An antibody Fv against a Micromonospora anti-anti-sigma factor

A glutamate sat on a helix of the target, an anti-anti-sigma factor from Micromonospora, beside a patch of nonpolar side chains. An antibody Fv was modelled against this site and altered a few residues at a time. All structures and binding outcomes here were computed, and none was measured.

Target sequence: MSLSLTCVGSAKLINVSGEIDMSNAHLLTELVACACHSSAPPVITVDLSAVRFFSAHGVSALLEAQHIAVTTGAAFILRDPAPCATYLLATSGVLGDFRLNRGDGHRPRPRSTTVDLVTPARGDSLTSG

Starting Fv: VH: QVQLVQSGAEVKKPGASVKVSCKASGYTFNDYYINWVRQAPGQGLEWIGVILVAFELPWLDQKFKDRVTITVDKSTSTAYMELSSLRSEDTAVYYCARRLFGRLYFDYWGQGTLVTVSS VL: EIVLTQSPATLSLSPGERATLSCRASESIKVSPSSSLNWFQQKPGQPPKLLIHAVSTLASGVPSRFSGSGSGTDFTLTISSLEPEDFAVYFCQQVDYPYSTFGGGTKVEIK

In silico complex, binder last:
């Protein structure tokens, strides 16, 4: 999984690519929580268009991220969820709990930090729930 | 070798400000948070706040929101904590400590910076 | 904000004895990807050193005589047989990112 964050004013775009599973889903939640820290309530958009695999851990991570955003006053939007993500969100009964957005072709000017976060190496001793 | 090297001890008057630096080396600075924690003489540890280095996103304990600013300079791998409107109660050793993004523990600490506030 | 209360404030013991240190939280702590209970050791003039994270996971290089346990609001650090280097102050820490809090500490001193 790769994560990036692009900031344009109060609009924050998190791009997710690759595979979301037990080993990395919590990193998405953590990045959303960090992005909610702002002097003005941000609009958080999570773009799932490049996701190739999406597990139940991804569902839980998105629900927790949404809860954090709501609690802090941020708007939380899913954009262009890939078919694997859409299918699991729908069959889990939670797709309707998210505000969905389709890519409208509008591309904000790049103006901020984009960082690819590397998932933890296999075999790390992790705190797991 | 991972190192967090902090700036030297400071003596300040009430009402002044202090800026403590924490220079990181031996690891990928942008993969980590830098936390700030203080310890008054003979007292426990008090968490002040944190910055997610890669995105320069700070988070402060409510007690410090109006007096503390946490920043980073990625080009020098250095974190800063500035505390304003100093009081005698702010006399403490100030520590920086790193936490890897995605982990919930502080694995390396700086040596500490003694800040003394006296009339 | 979660308040961590450590007891006793001071524990006077001899080398070879078992130390049991308590940390009580004002609210239930559920270990998760966003929440943890950790333990630190601090010796005079030194920064804190991580002993345990996620309630019971030993940090790298920490001797097996240290163990952590607990759930809900009650957590315990145990030192099975005190060595001379174990006489120090011990802090519990709660991380519920982005926030963190520390307990007031327990001083383990030689009797």
């Amino acid at each position: 999984m790769s994560l990036s964050l692009t900031c344009v004013g109060s609009a924050k775009l998190i791009n997710v690519s690759g595979e979301i599973d037990m080993s990395n889903a919590h990193l998405l939640t953590e990045l959303v929580a960090c992005a909610c820290h702002s002097s003005a309530p941000p609009v958080i958009t999570v773009d799932l268009s490049a996701v190739r695999f999406f597990s139940a851990h991804g569902v839980s991570a998105l629900l927790e991220a949404q809860h954090i955003a709501v609690t802090t006053g941020a708007a939380f939007i899913l954009r262009d969820p890939a078919p694997c993500a859409t299918y699991l969100l729908a069959t889990s009964g939670v797709l309707g709990d998210f505000r969905l957005n389709r890519g409208d072709g509008h591309r904000p000017r790049p103006r901020s930090t984009t960082v690819d976060l590397v998932t933890p190496a296999r075999g790390d001793s992790l705190t797991s729930g | 070798q991972v190192q967090l090297v902090q700036s030297g001890a400071e003596v300040k008057k009430p009402g002044a400000s202090v800026k403590v630096s924490c220079k990181a080396s031996g690891y990928t600075f942008n993969d980590y948070y830098i936390n700030w924690v203080r310890q008054a003489p003979g007292q426990g540890l008090e968490w002040i706040g944190v910055i997610l280095v890669a995105f320069e996103l700070p988070w402060l304990d409510q007690k410090f929101k109006d007096r503390v600013t946490i920043t980073v300079d990625k080009s020098t791998s250095t974190a800063y904590m500035e505390l304003s409107s100093l009081r005698s109660e702010d006399t403490a050793v100030y520590y920086c400590a790193r936490r890897l993004f995605g982990r919930l523990y502080f694995d390396y600490w700086g040596q500490g910076t003694l800040v003394t506030v006296s009339s | 904000e979660i308040v961590l209360t450590q007891s006793p404030a001071t524990l006077s013991l001899s080398p070879g004895e078992r130390a049991t240190l308590s940390c009580r939280a004002s609210e239930s702590i559920k270990v998760s990807p966003s929440s943890s209970l950790n333990w630190f050791q601090q010796k005079p003039g030194q920064p804190p050193k991580l002993l345990i994270h996620a309630v019971s996971t030993l940090a790298s290089g920490v001797p097996s005589r240290f163990s952590g346990s607990g759930s809900g609001t009650d957590f315990t650090l145990t030192i099975s047989s005190l060595e001379p280097e174990d006489f120090a102050v011990y802090f519990c820490q709660q991380v519920d990112y982005p926030y963190s809090t520390f307990g007031g500490g327990t001083k383990v001193e030689i009797k």

Numbering runs sequentially along each chain. Antibody residues are marked heavy or light, and unmarked residues belong to the target. Initially the glutamate, E30, formed a salt bridge with heavy R99 and hydrogen bonds with heavy Y33, the backbone of heavy G102 and, through its own backbone, light Y97. Heavy F55 and heavy F101 covered the neighboring patch of L5, L27, L31, V115 and L117. Each mutant was compared with the parent sequence, the best design up to that point.

With heavy F101N and light A54G, predicted affinity fell sharply. The phenylalanine had rested against L27, E30, L31 and L117, whereas light A54 had no lasting contact. The mutant could not be placed reliably on the target, plausibly because a small, polar asparagine cannot cover leucines as an aromatic ring does.

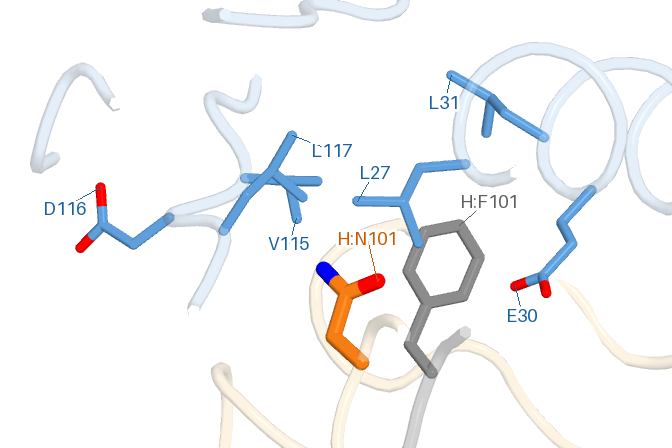
Heavy F101N near L27, E30, L31 and L117, with the old side chain gray, the new one orange and target residues blue. In every panel, a dashed line is a polar contact in that particular model; the text goes by what most predictions agree on, which may be fewer bonds.

The mutant carrying heavy R99D and light Y97S was predicted to bind far more weakly. The arginine had paired with E30, and the tyrosine had lain against E30 and A33. No dependable complex emerged. Aspartate would be expected to repel E30, and serine offers little surface, so either replacement could have contributed.

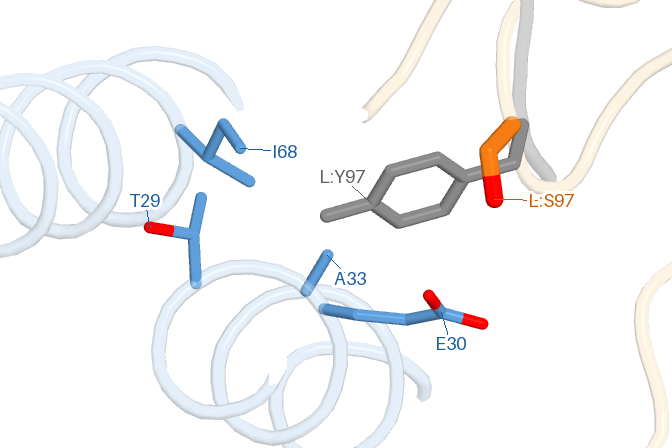
Light Y97S laid onto the parent's pose, near T29, E30 and A33.

Heavy P58L with light A54F was expected to be a much weaker binder. Neither original residue had consistently touched the target, and the mutant's placement was uncertain. The contacts did not explain the result.

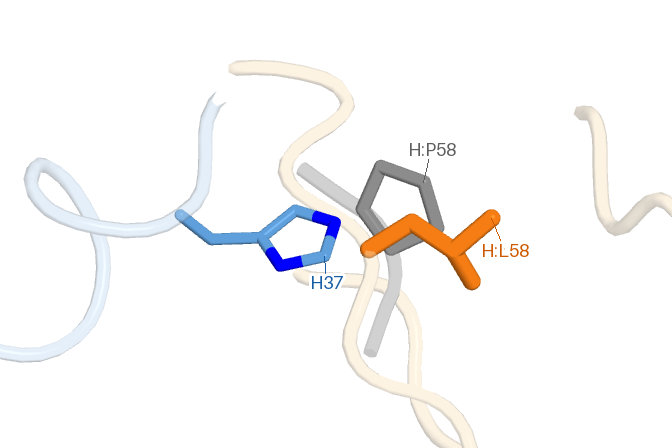
Heavy P58L superimposed on the parent's pose, near H37.

When heavy L57I was combined with heavy P58V, predicted affinity fell. The leucine had grazed L5, while the isoleucine met C34, and the valine made no regular contact. Heavy W59 gained a hydrogen bond to H37, but heavy Y33 left C34 and light Y97 lost its bond to the E30 backbone. Branching close to the backbone may have disturbed the loop's fit.

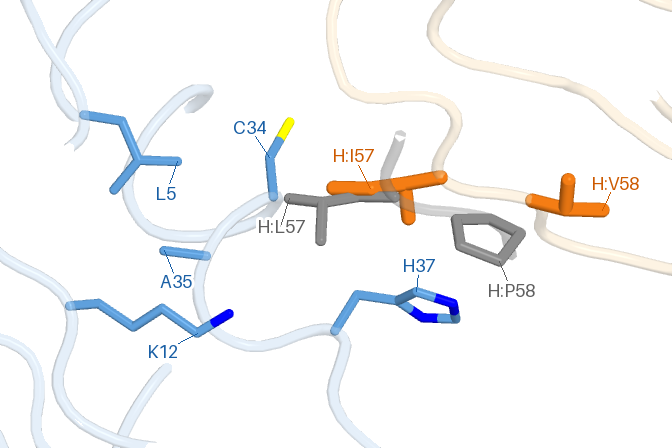
Heavy L57I and heavy P58V with L5, C34 and H37.

Heavy P58T and heavy R103E together produced a large drop in predicted affinity. The proline had made no persistent contact, but the arginine had formed a salt bridge with D124. The binding mode became uncertain, perhaps because glutamate brought negative charge toward D124, although the threonine's effect was not separated.

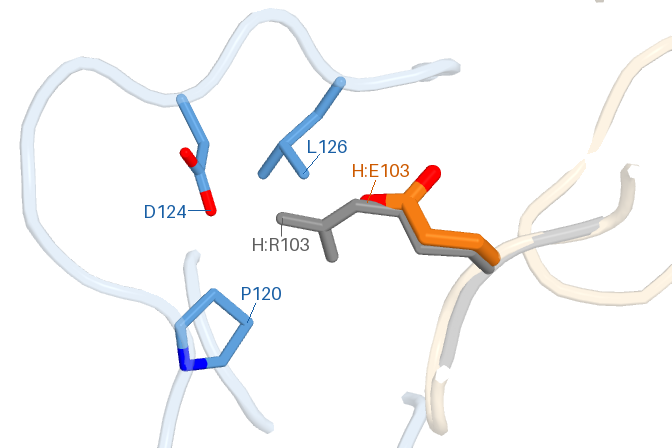
Heavy R103E placed on the parent's pose, near D124 and L126.

Heavy R103L with light A54L left predicted affinity essentially unchanged, and the parent sequence was retained. The heavy-chain leucine gave up the D124 salt bridge and only brushed E30 and L126, while the light-chain leucine stayed clear. Light Y97 exchanged its hydrogen bond to E30 for one to H37. The bridge therefore seemed dispensable, suggesting that any harm from the earlier glutamate went beyond its loss.

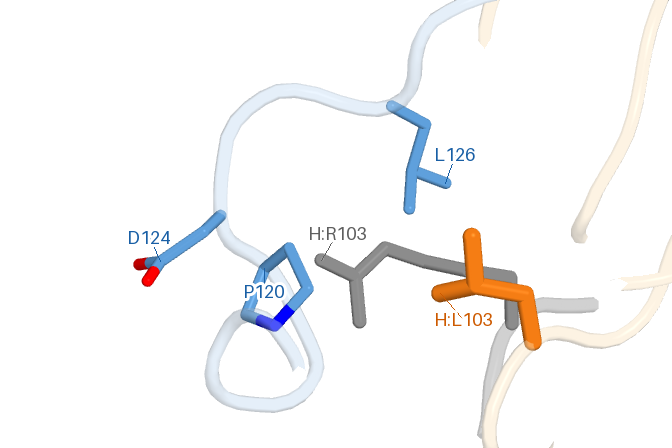
Heavy R103L beside P120, D124 and L126.

The mutant with heavy D31L and heavy P58D was predicted to bind much more tightly and became the parent sequence. The original aspartate had no regular partner, whereas the new leucine lay against L126, a natural nonpolar pairing. Heavy position 58 remained out of steady contact. The leucine offered the visible explanation, but an indirect effect of heavy D58 could not be excluded.

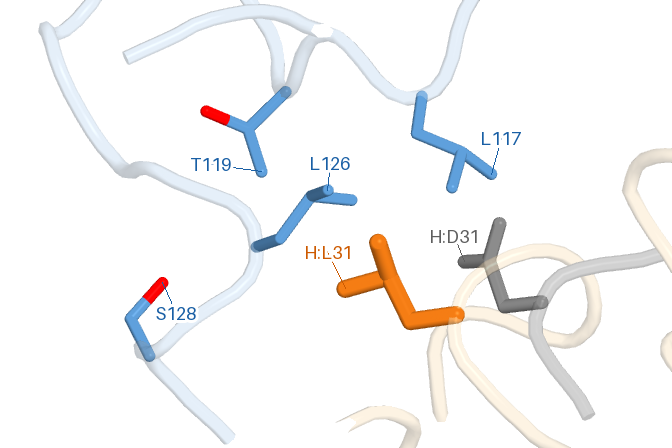
Heavy D31L with L117, T119 and L126.

After heavy F55Q and heavy L100H, predicted affinity fell steeply. The phenylalanine had spanned S4, L5, L31, V115 and L117, while the leucine had only skimmed L126. No convincing complex was found. Placing a polar amide on this largely hydrophobic surface was the likelier cause.

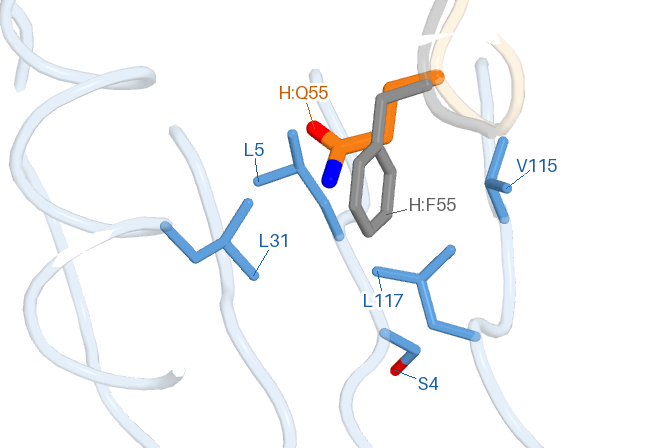
Heavy F55Q overlaid on the parent's pose, near L5, L31, V115 and L117.

Light K30P with light S35G was expected to be a stronger binder, and both replacements were carried forward. Neither position engaged the target before or after, although heavy W59 gained a hydrogen bond to the C34 backbone. Proline restricts a backbone and glycine frees it, so the first light-chain loop may have changed shape, but direct contacts gave no explanation.

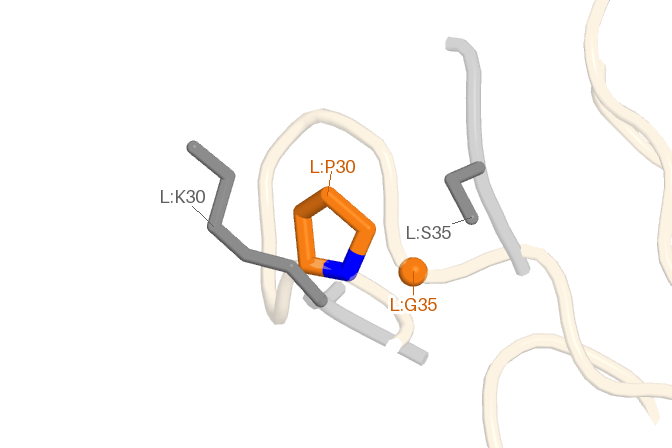
Light K30P and light S35G, with no target residue close enough to draw.

Heavy Y33S and light P33G gave a mutant predicted to bind far more weakly. The tyrosine had hydrogen-bonded to E30 and leaned against both E30 and C34. The proline, initially against H26, by then only grazed E64. The mutant had no trustworthy placement, probably because serine keeps a hydroxyl but lacks the ring's reach and surface.

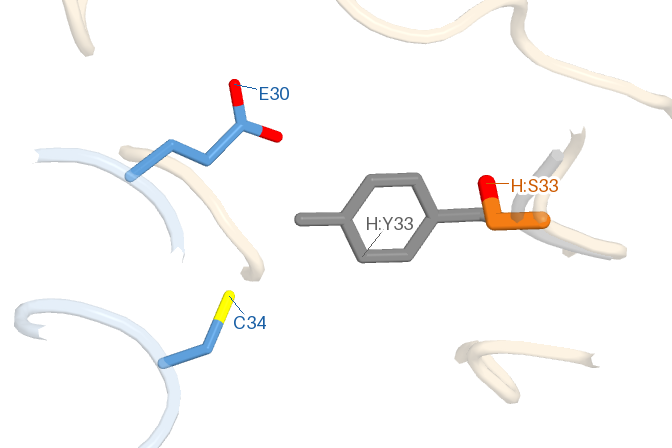
Heavy Y33S set onto the parent's pose, near E30 and C34.

Predicted affinity for the mutant with heavy F101Y and light Y97A fell. The new tyrosine hydrogen-bonded to the backbones of L27 and L31 but lost the phenylalanine's nonpolar contacts with L3 and L31. The alanine kept E30 and lost A33. Elsewhere, light P33 reached T29 and heavy F55 left S4. The added bonds apparently did not repay the lost packing, though neither replacement was tested alone.

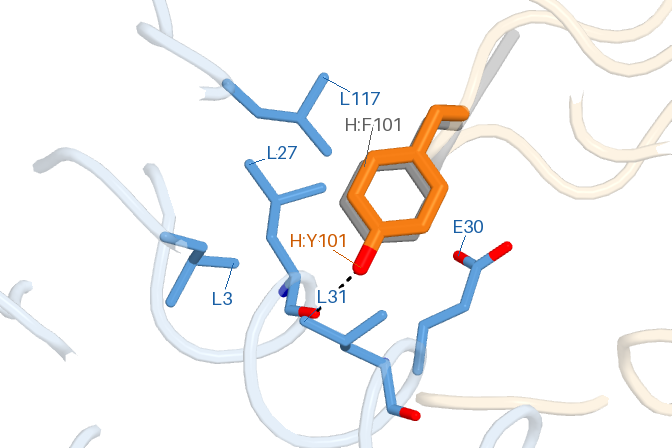
Heavy F101Y among L3, L27, E30, L31 and L117.

Heavy L52F with light Y97H was expected to be a far weaker binder. The leucine had just reached L31, whereas the phenylalanine pressed against C34 and L117, and the histidine retained E30 but not A33. The Fv moved, forming hydrogen bonds to H26 and H37, while heavy F55 lost S4, heavy L57 lost L5 and heavy W59 lost its bond to C34. The larger ring may have pushed the antibody out of a better fit.

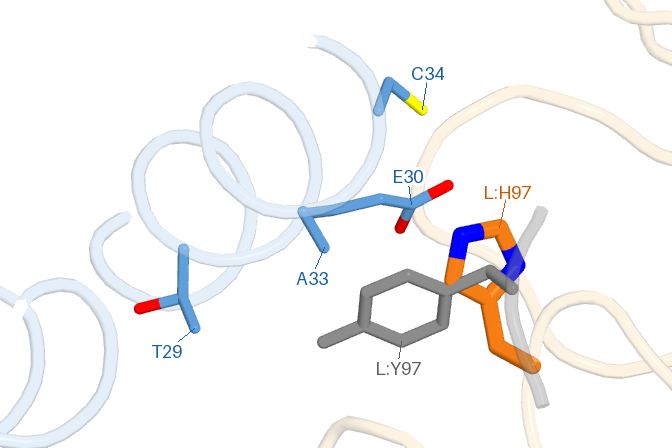
Light Y97H beside T29, E30, A33 and C34.

With light P98A and light Y99G, predicted affinity rose, and this mutant became the parent sequence. Both original residues had touched H37, but afterwards only the alanine did. The Fv settled differently, bringing heavy L52 against C34 and heavy L57 against C34 and S38, while heavy W59 gave up hydrogen bonds to the C34 and H37 backbones. Less bulk near H37 may have let the heavy chain sit closer.

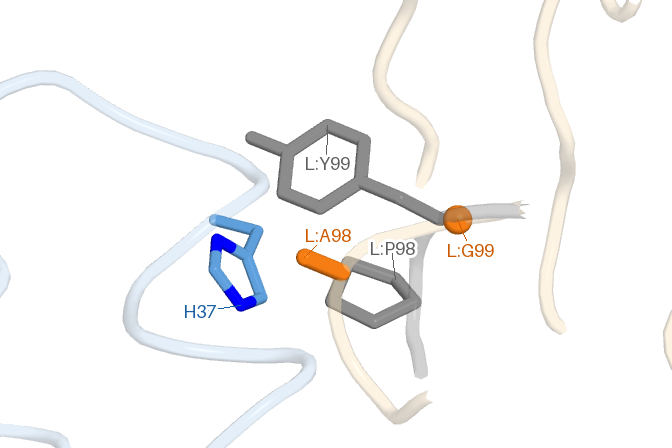
Light P98A and light Y99G near H37, with the old binder laid onto the new pose.

The combination of heavy W59I and heavy G102N was predicted to bind more weakly. Isoleucine met C34, H37 and S38, as tryptophan had, and asparagine kept the backbone bond to E30 while adding contact with L27. Heavy L57 gained A35, but heavy Y33 lost C34. These small differences left the cause unclear, though isoleucine's smaller surface or crowding by asparagine could have mattered.

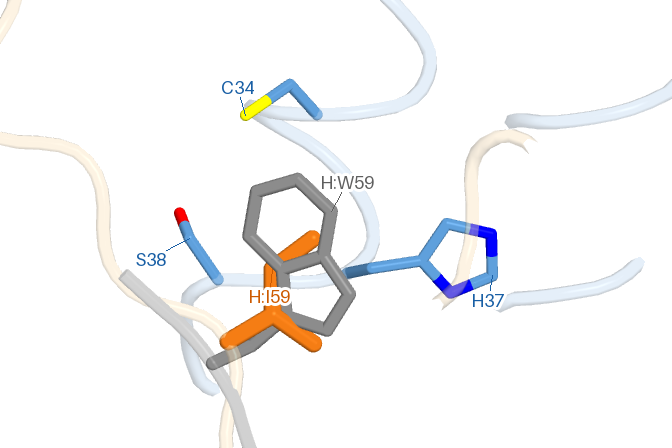
Heavy W59I against C34, H37 and S38.

Heavy L52G together with heavy R99T lowered predicted affinity greatly. The leucine had covered C34 and the arginine had neutralized E30. Glycine and threonine are unsuited to those roles, and no reliable complex was obtained.

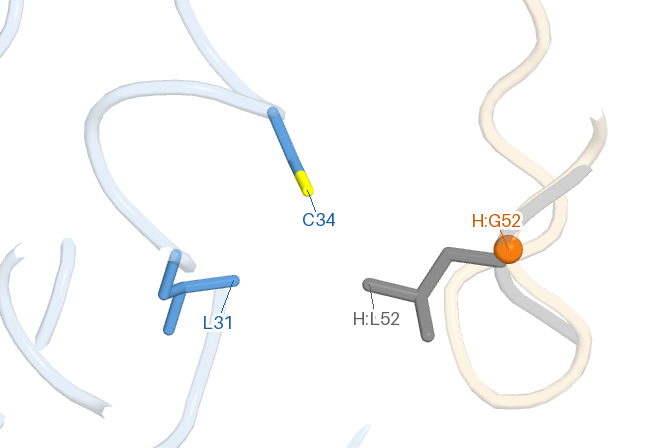
Heavy L52G near L31 and C34.

The best design overall carried heavy D31L and P58D with light K30P, S35G, P98A and Y99G. It had a confidently modelled interface and was predicted to bind far more tightly than the starting Fv.

Its sequence: VH: QVQLVQSGAEVKKPGASVKVSCKASGYTFNLYYINWVRQAPGQGLEWIGVILVAFELDWLDQKFKDRVTITVDKSTSTAYMELSSLRSEDTAVYYCARRLFGRLYFDYWGQGTLVTVSS VL: EIVLTQSPATLSLSPGERATLSCRASESIPVSPSGSLNWFQQKPGQPPKLLIHAVSTLASGVPSRFSGSGSGTDFTLTISSLEPEDFAVYFCQQVDYAGSTFGGGTKVEIK

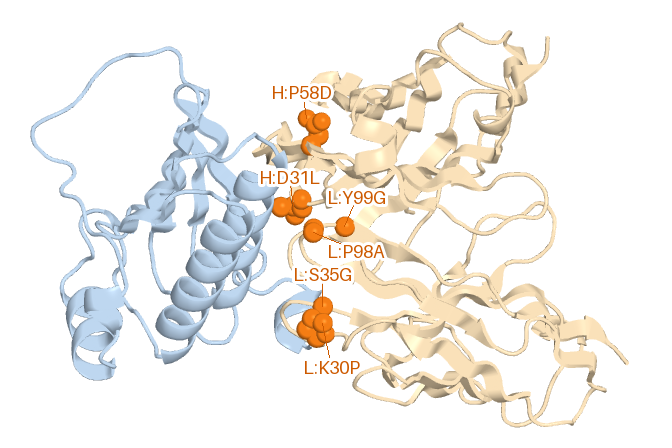
The whole final complex, with the target pale blue, the binder pale orange and side chains differing from the start as orange spheres.

The predictions favored a binder that met E30 with a positive charge at heavy R99 and hydrogen bonds from heavy Y33 and the heavy G102 backbone. They favored nonpolar aromatic rings at heavy F55 and F101 over the leucine-rich patch, heavy L52, L57 and W59 around C34, and light Y97 against A33. The gains came at the margins, in mutants with a leucine at heavy 31, an altered first light-chain loop or small residues near H37. Because replacements came in pairs, individual roles remained inferences. On that evidence, the changes to avoid were polar groups on the hydrophobic patch, acids facing E30 or D124, smaller side chains at heavy Y33, heavy R99 or light Y97, and either added bulk or glycine at heavy 52.